Sequence edits to a nanobody modelled against a Nitrospina carrier domain-containing protein

The target is a carrier domain-containing protein from Nitrospina sp.

Target sequence: MSNVEIDREKIVSELIHFFQTEFPNPGIELTRTSDLPSLFLIDSLRVLTTVIHLEQQFGISLVESDINADIFQNIESLTNFVLTKLSTT

Starting nanobody, numbered sequentially along the chain: QVQLQESGGGLVQAGGSLRLSCAASGRTLGLYAFGWFRQAPGKEREFVAAVRRNGSPPYNADSVKGRFTISRDNAKNTVSLQMNSLKPEDTAVYYCAAIYVYPDTYRSDTYWGQGTQVTVSS

Computed backbone of the complex, before any changes:
Amino acid sequence: MSNVEIDREKIVSELIHFFQTEFPNPGIELTRTSDLPSLFLIDSLRVLTTVIHLEQQFGISLVESDINADIFQNIESLTNFVLTKLSTT
Amino acid sequence: QVQLQESGGGLVQAGGSLRLSCAASGRTLGLYAFGWFRQAPGKEREFVAAVRRNGSPPYNADSVKGRFTISRDNAKNTVSLQMNSLKPEDTAVYYCAAIYVYPDTYRSDTYWGQGTQVTVSS
């Protein structure tokens, strides 16, 4: 497994743990493709909290255009976004 | 642990301006992100604007983009919201919020002010 693939798996695990801990939804198994807007990001405070978490946990900075439905769709899309941000900082 | 007090609300005509202020007190305020939320009668509380710690760019809701400007003065521990080109649909109680996400536990603390009424007449 390449270093990028190891970093990807670590980010996925961190994000799954964050959503399950901060926004618990008992009885729902959170996977890479679970729909975050409908299951976890149900209000704007949760979206803002998630933005803060991403910045703190991964040392990245989001701009307004990063906060959109495509990027916040699921764990996989968030992971890809984080990897992209880490490669440009 | 964090206390927030809003001020600057009031009655203003459409097209007018108001400046809201949020005085924050507590320990380790530099670790907190700050935001403004608003709630109109019969509606859910909605996000307006936020500043995060460490100079991240301000984040604005689409409905206020270009009209509202959030700013933070760390020396005075205040967060301000400059509201220009006000519309009747901006009428709401405006709340200041302070948010901290704990990196070790992935939990968050959120503190709210009491709110300040903004009424925009046509």

All structures and binding effects described here are inferred by computation, not observed in experiments.

The first variant carries I99V in CDR3, and predicted binding is unchanged. Valine, one carbon smaller than isoleucine, still rests against the target's Ile52. Nanobody residues Phe47 and Val101 lose contact with target Leu48 and His53, respectively, at no evident cost. The starting design remains the parent sequence.

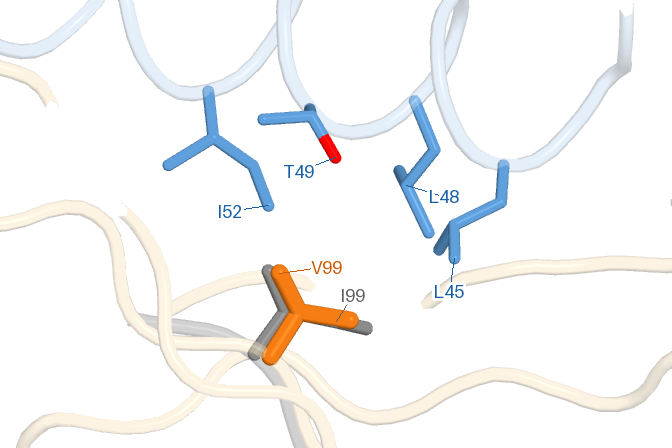
I99V near target Leu45, Leu48, Thr49 and Ile52, with the old side chain in gray, the new one in orange and target residues in blue. Here and below, any dashes link polar atoms that lie close in one sampled model; only those that persist from model to model count as bonds in the text.

The CDR3 edit T105S makes essentially no difference to the prediction and is not kept. Threonine and serine both only graze target Thr21, so the missing methyl group probably contributes little. The nanobody's Arg107 also stops packing against Thr21.

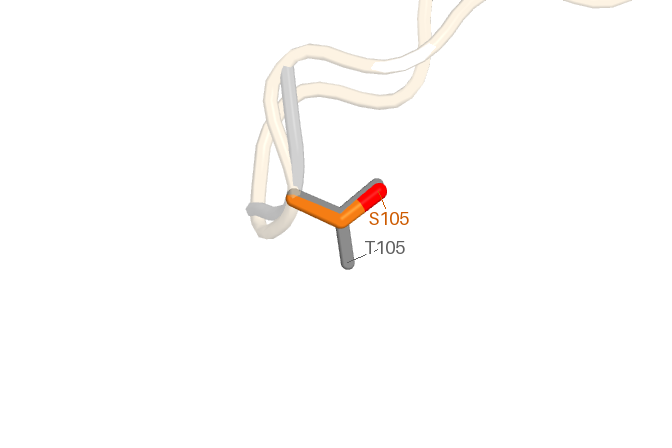
T105S, with no target residue near enough to be drawn.

Combining A33T in CDR1 with I99V is expected to enhance affinity. Both positions touch target Ile52 before and after. Nanobody Tyr59 gains contact with target Val51, while Val101 again leaves target His53. Since I99V alone is neutral, the gain probably depends on Thr33, either by itself or together with Val99. Its branched side chain may fill the space beside Ile52 better than alanine does. This variant becomes the parent sequence.

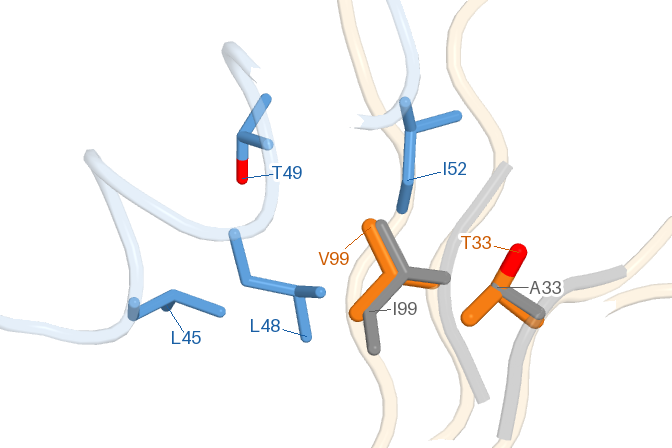
A33T and I99V with target Leu45, Leu48, Thr49 and Ile52.

With T28D in CDR1, predicted binding stays about level. Neither threonine nor aspartate makes a lasting contact with the target, which suggests that the added charge lies outside the interface. The parent sequence keeps Thr28.

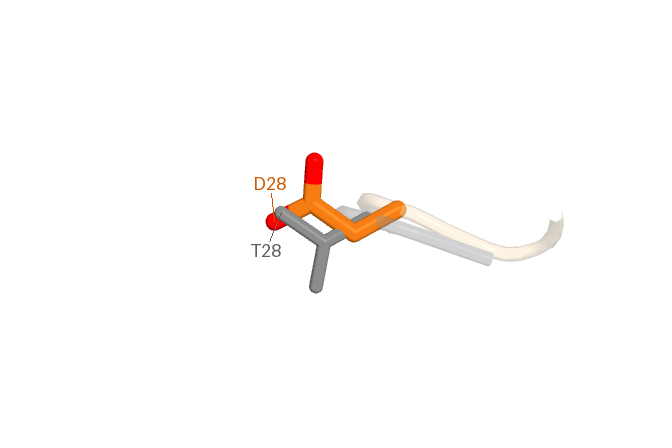
T28D, shown without target residues because none is close enough.

A variant with A50D in CDR2 and R107L in CDR3 comes out far behind in the prediction and is discarded. Asp50 puts a carboxylate against the nonpolar target Leu48, where alanine sat before. Leu107 touches target Thr21 but lacks the arginine's hydrogen bond to that residue's backbone. Nanobody Tyr59 separates from target Leu48 and Val51, and Asn60 loses its backbone hydrogen bond to target Glu64. New hydrogen bonds from nanobody Asn54 and Ser56 to target Glu55 evidently do not compensate. Burying a charge and losing the arginine are both plausible causes, and the variant cannot separate them.

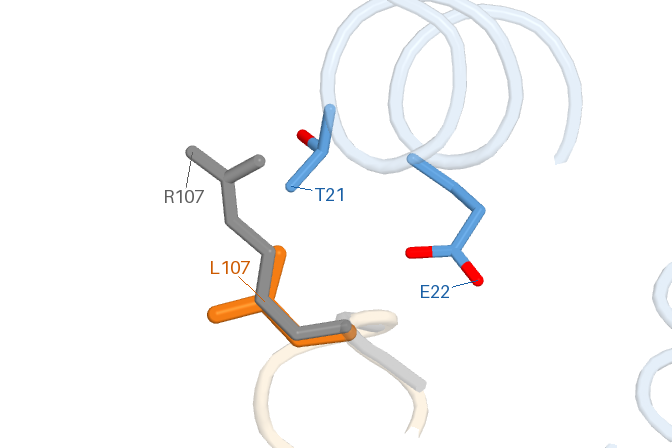
R107L beside target Thr21 and Glu22.

For the CDR3 pair V99T and P103L, the predicted effect is strongly negative. In the parent sequence, Val99 lies against target Ile52 and Pro103 brushes target Gln56 and Gln57. The variant cannot be placed reliably on the target, so its contacts are unknown. Threonine may bring a hydroxyl into a hydrophobic patch, or removing proline may loosen the loop. Neither edit is retained.

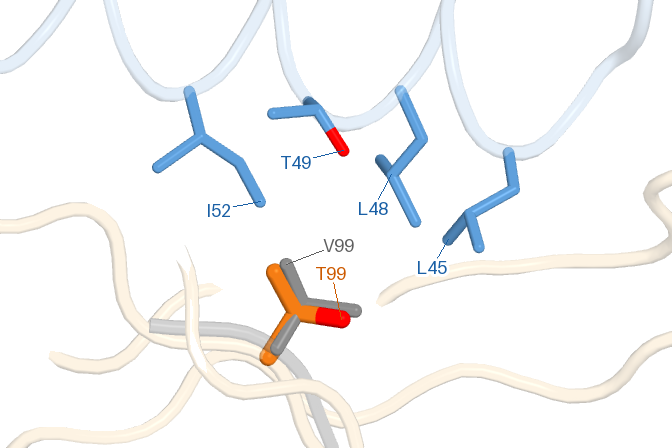
V99T among target Leu45, Leu48, Thr49 and Ile52.

Predicted binding is greatly reduced by V101D together with T105R, both in CDR3, and the pair is dropped. Val101 normally packs against target Ile52 and makes a backbone hydrogen bond to target Gln56, whereas Thr105 is marginal to the interface. No dependable complex emerges for the variant. Aspartate is a poor chemical match for isoleucine, but the long, charged Arg105 could also interfere.

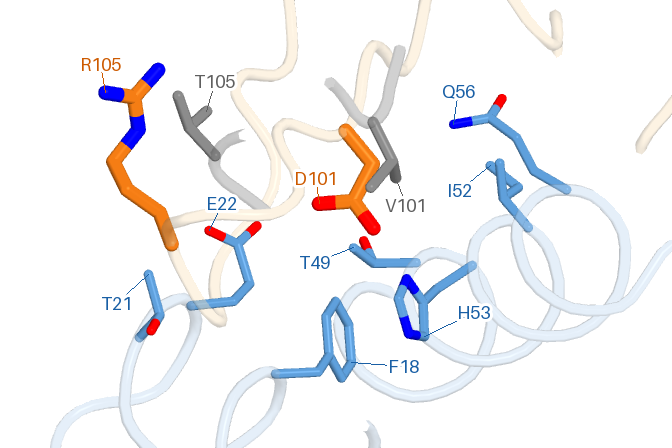
V101D and T105R laid onto the parent sequence's pose, with target Phe18, Thr21, Glu22, Thr49, Ile52, His53 and Gln56.

R52Y, in CDR2, is far inferior by the score and is rejected. The nanobody's Arg52 lies along target Glu55, forms a salt bridge with it and donates a hydrogen bond to the backbone of target Leu62. With tyrosine, the binding orientation becomes uncertain. A rigid, neutral ring cannot form the salt bridge, and the result suggests that this arginine is an anchor of the interface.

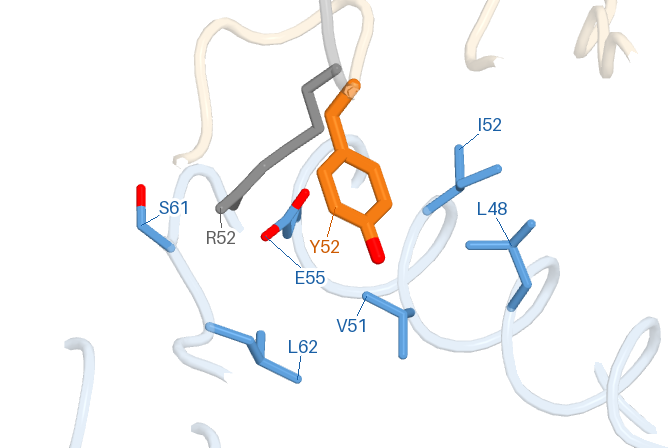
R52Y superimposed on the parent sequence's pose, near target Leu48, Val51, Ile52, Glu55, Ser61 and Leu62.

The variant with Y100R in CDR3 comes out ahead in the prediction. Neither tyrosine nor arginine contacts the target consistently, so the benefit appears to be indirect. Nanobody Val101 regains contact with target His53 while giving up its backbone hydrogen bond to Gln56, and nanobody Pro103 now packs against target Gln56 and Gln57. The edit may let the loop settle more closely onto this helix. Arg100 joins Thr33 and Val99 in the parent sequence.

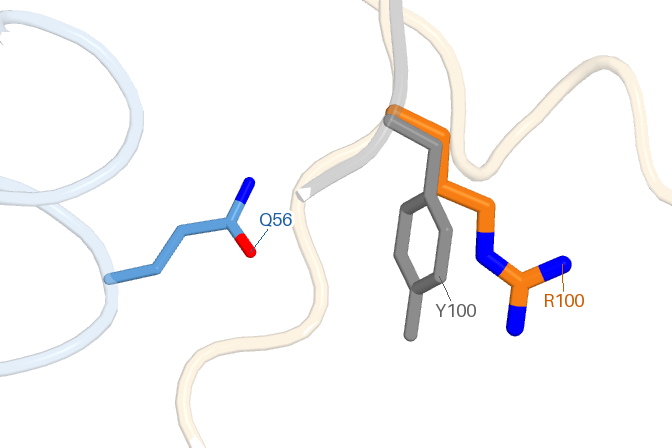
Y100R near target Gln56.

G30S in CDR1 leaves expected affinity much as it was and is not adopted. Glycine and serine both lack any regular contact with the target, and the loop seems to tolerate the small added side chain.

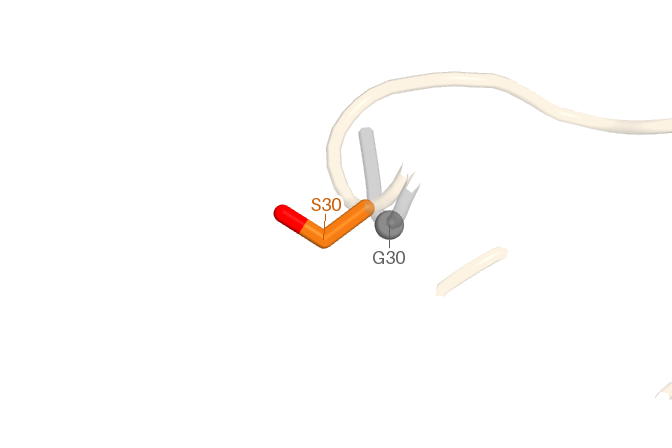
G30S, with no target residue within drawing range.

T110W in CDR3 is expected to reduce affinity sharply and is not carried forward. Thr110 sits against target Leu45, but the tryptophan variant yields no trustworthy arrangement of the two proteins. Although tryptophan can pair well with leucine, its double ring is probably too large for this site.

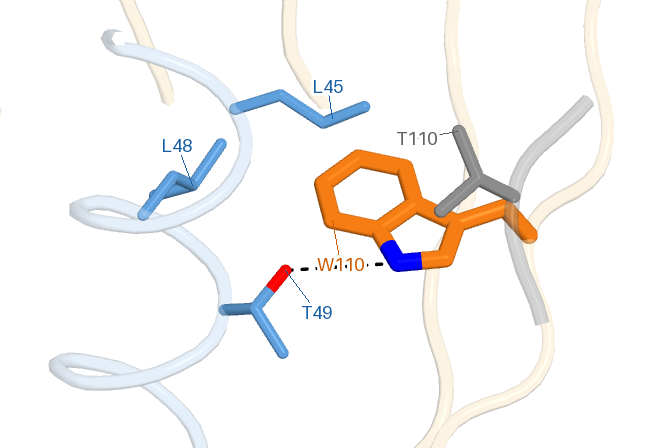
T110W next to target Leu45, Leu48 and Thr49.

With Y102P in CDR3, predicted binding is reduced, and the parent sequence keeps Tyr102. Neither residue has a persistent target contact, yet nanobody Thr110 loses its contact with target Leu45. Proline restricts the backbone and removes an amide hydrogen, so it may distort the loop at a distance from the edit.

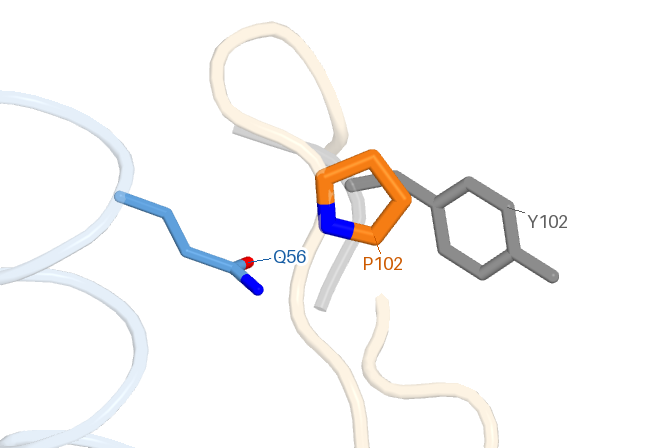
Y102P near target Gln56.

Pairing T33V in CDR1 with T110W has a large negative predicted effect, and both edits are discarded. The threonines they replace touch target Ile52 and Leu45, respectively, and the variant has no well-defined bound position. Because T110W does this alone, the result says little about valine at position 33.

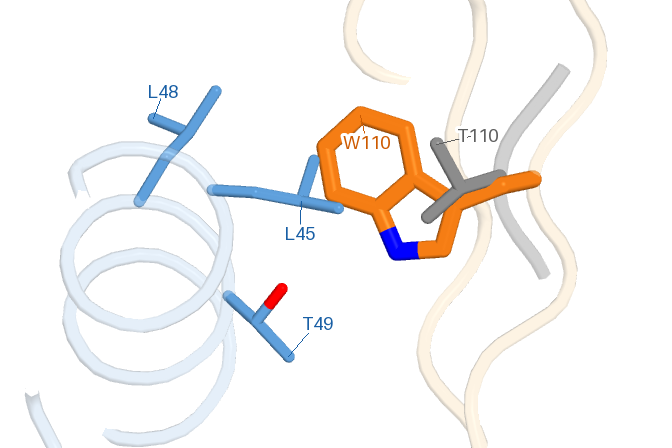
T110W with target Leu45, Leu48 and Thr49.

Y106F in CDR3 comes out behind in the prediction and is not kept. Phenylalanine touches the same target residues as tyrosine: Glu14, His17, Phe18, Thr21 and His53. The contacts therefore do not explain the loss. The hydroxyl may suit these largely polar surroundings, although the hydrogen bond from Tyr106 to Glu14 in the starting design is not seen in the current parent sequence.

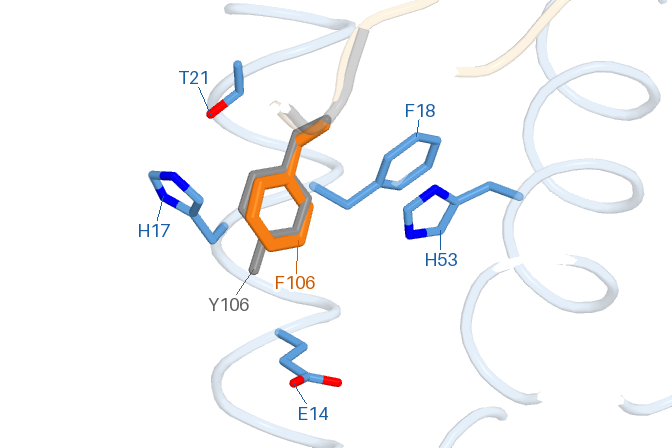
Y106F surrounded by target Glu14, His17, Phe18, Thr21 and His53.

Y106L is likewise inferior by the score, so Tyr106 stays. Leucine keeps contact with target His17, Phe18 and Thr21 but does not reach Glu14 or His53. Nanobody Val101 and Pro103 also lose contact with target His53 and Gln57, respectively, although Val101 recovers its backbone hydrogen bond to Gln56. Taken together, the two replacements suggest that the site prefers the whole tyrosine side chain, hydroxyl included.

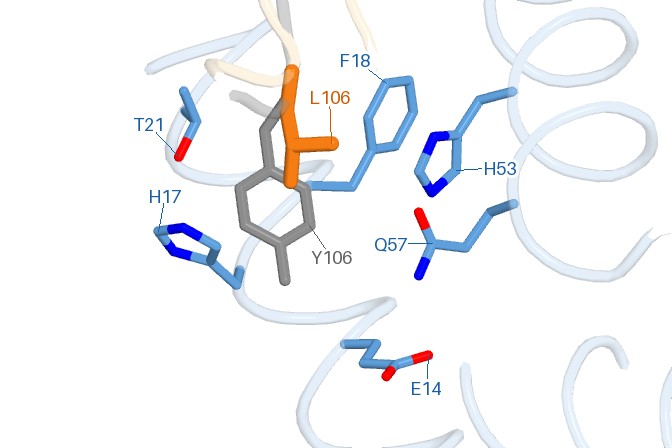
Y106L surrounded by target Glu14, His17, Phe18, Thr21, His53 and Gln57.

Predicted binding is heavily reduced by S108E in CDR3, which is rejected. Ser108 forms hydrogen bonds to target Glu22 through its backbone and side chain. Glutamate loses these and places its own negative charge beside Glu22, and nanobody Phe47 and Tyr59 lose contacts with target Leu48 and Glu55, respectively. New hydrogen bonds, including one from Glu108 to target Thr49, apparently cannot offset these losses and the likely repulsion.

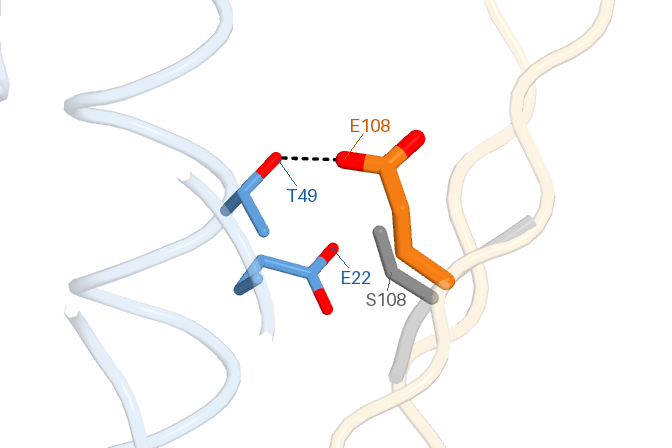
S108E beside target Glu22 and Thr49.

With P58L in CDR2, predicted binding is improved. Proline only skims target Glu64, whereas leucine packs against target Val51, and the neighboring nanobody Tyr59 gains contact with Glu64. Several polar interactions disappear: the hydrogen bond from Tyr59 to target Glu55, the side-chain hydrogen bond from nanobody Asn60 to Glu64, and the salt bridge from nanobody Lys65 to Glu64. The added hydrophobic contact, perhaps helped by a freer backbone, appears to outweigh them. Leu58 enters the parent sequence.

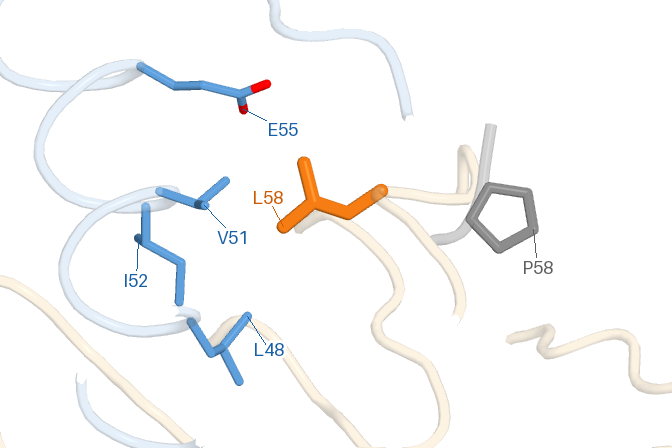
P58L near target Leu48, Val51, Ile52 and Glu55.

The best design overall carries A33T, P58L, I99V and Y100R. It comes out far ahead of the starting nanobody in the prediction, and its interface is modelled with confidence.

Final sequence: QVQLQESGGGLVQAGGSLRLSCAASGRTLGLYTFGWFRQAPGKEREFVAAVRRNGSPLYNADSVKGRFTISRDNAKNTVSLQMNSLKPEDTAVYYCAAVRVYPDTYRSDTYWGQGTQVTVSS

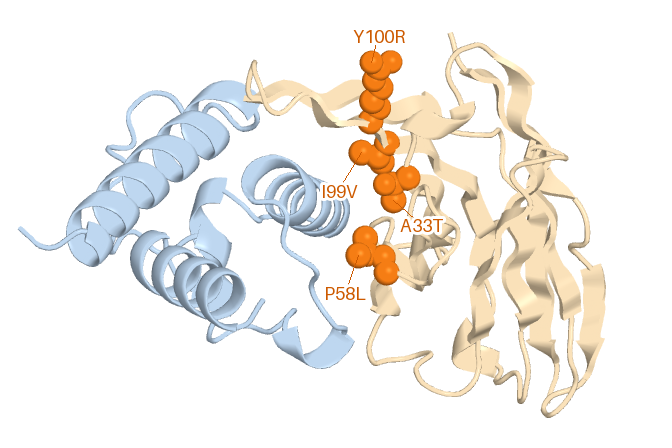
The whole final complex, with the target in pale blue, the nanobody in pale orange and the side chains that differ from the start as orange spheres.

For this target, the predictions favor close, uncharged cover of the helical patch formed by Leu45, Leu48, Val51 and Ile52. On the nanobody, Thr33, Val99 and Val101 meet Ile52, while Leu58 and Tyr59 meet Val51. Ala50 and the framework residues Phe37 and Phe47 cover Leu48, and Thr110 and Trp112 lie against Leu45. Around this patch, the predictions favor arginine at nanobody position 52 to pair with target Glu55, a small hydrogen-bonding serine at 108 facing target Glu22, and tyrosine at 106 among target His17, Phe18 and His53. Arginine at 100 is also favored, apparently through its effect on CDR3, whereas the edits tried at 28 and 30, and serine at 105, matter little.

The predictions disfavor tyrosine at nanobody position 52, tryptophan at 110, glutamate at 108, proline at 102, and phenylalanine or leucine at 106. They also argue against charged or polar replacements at 50, 99 and 101, which face the hydrophobic patch, though less firmly, because each of those edits is tested only alongside another.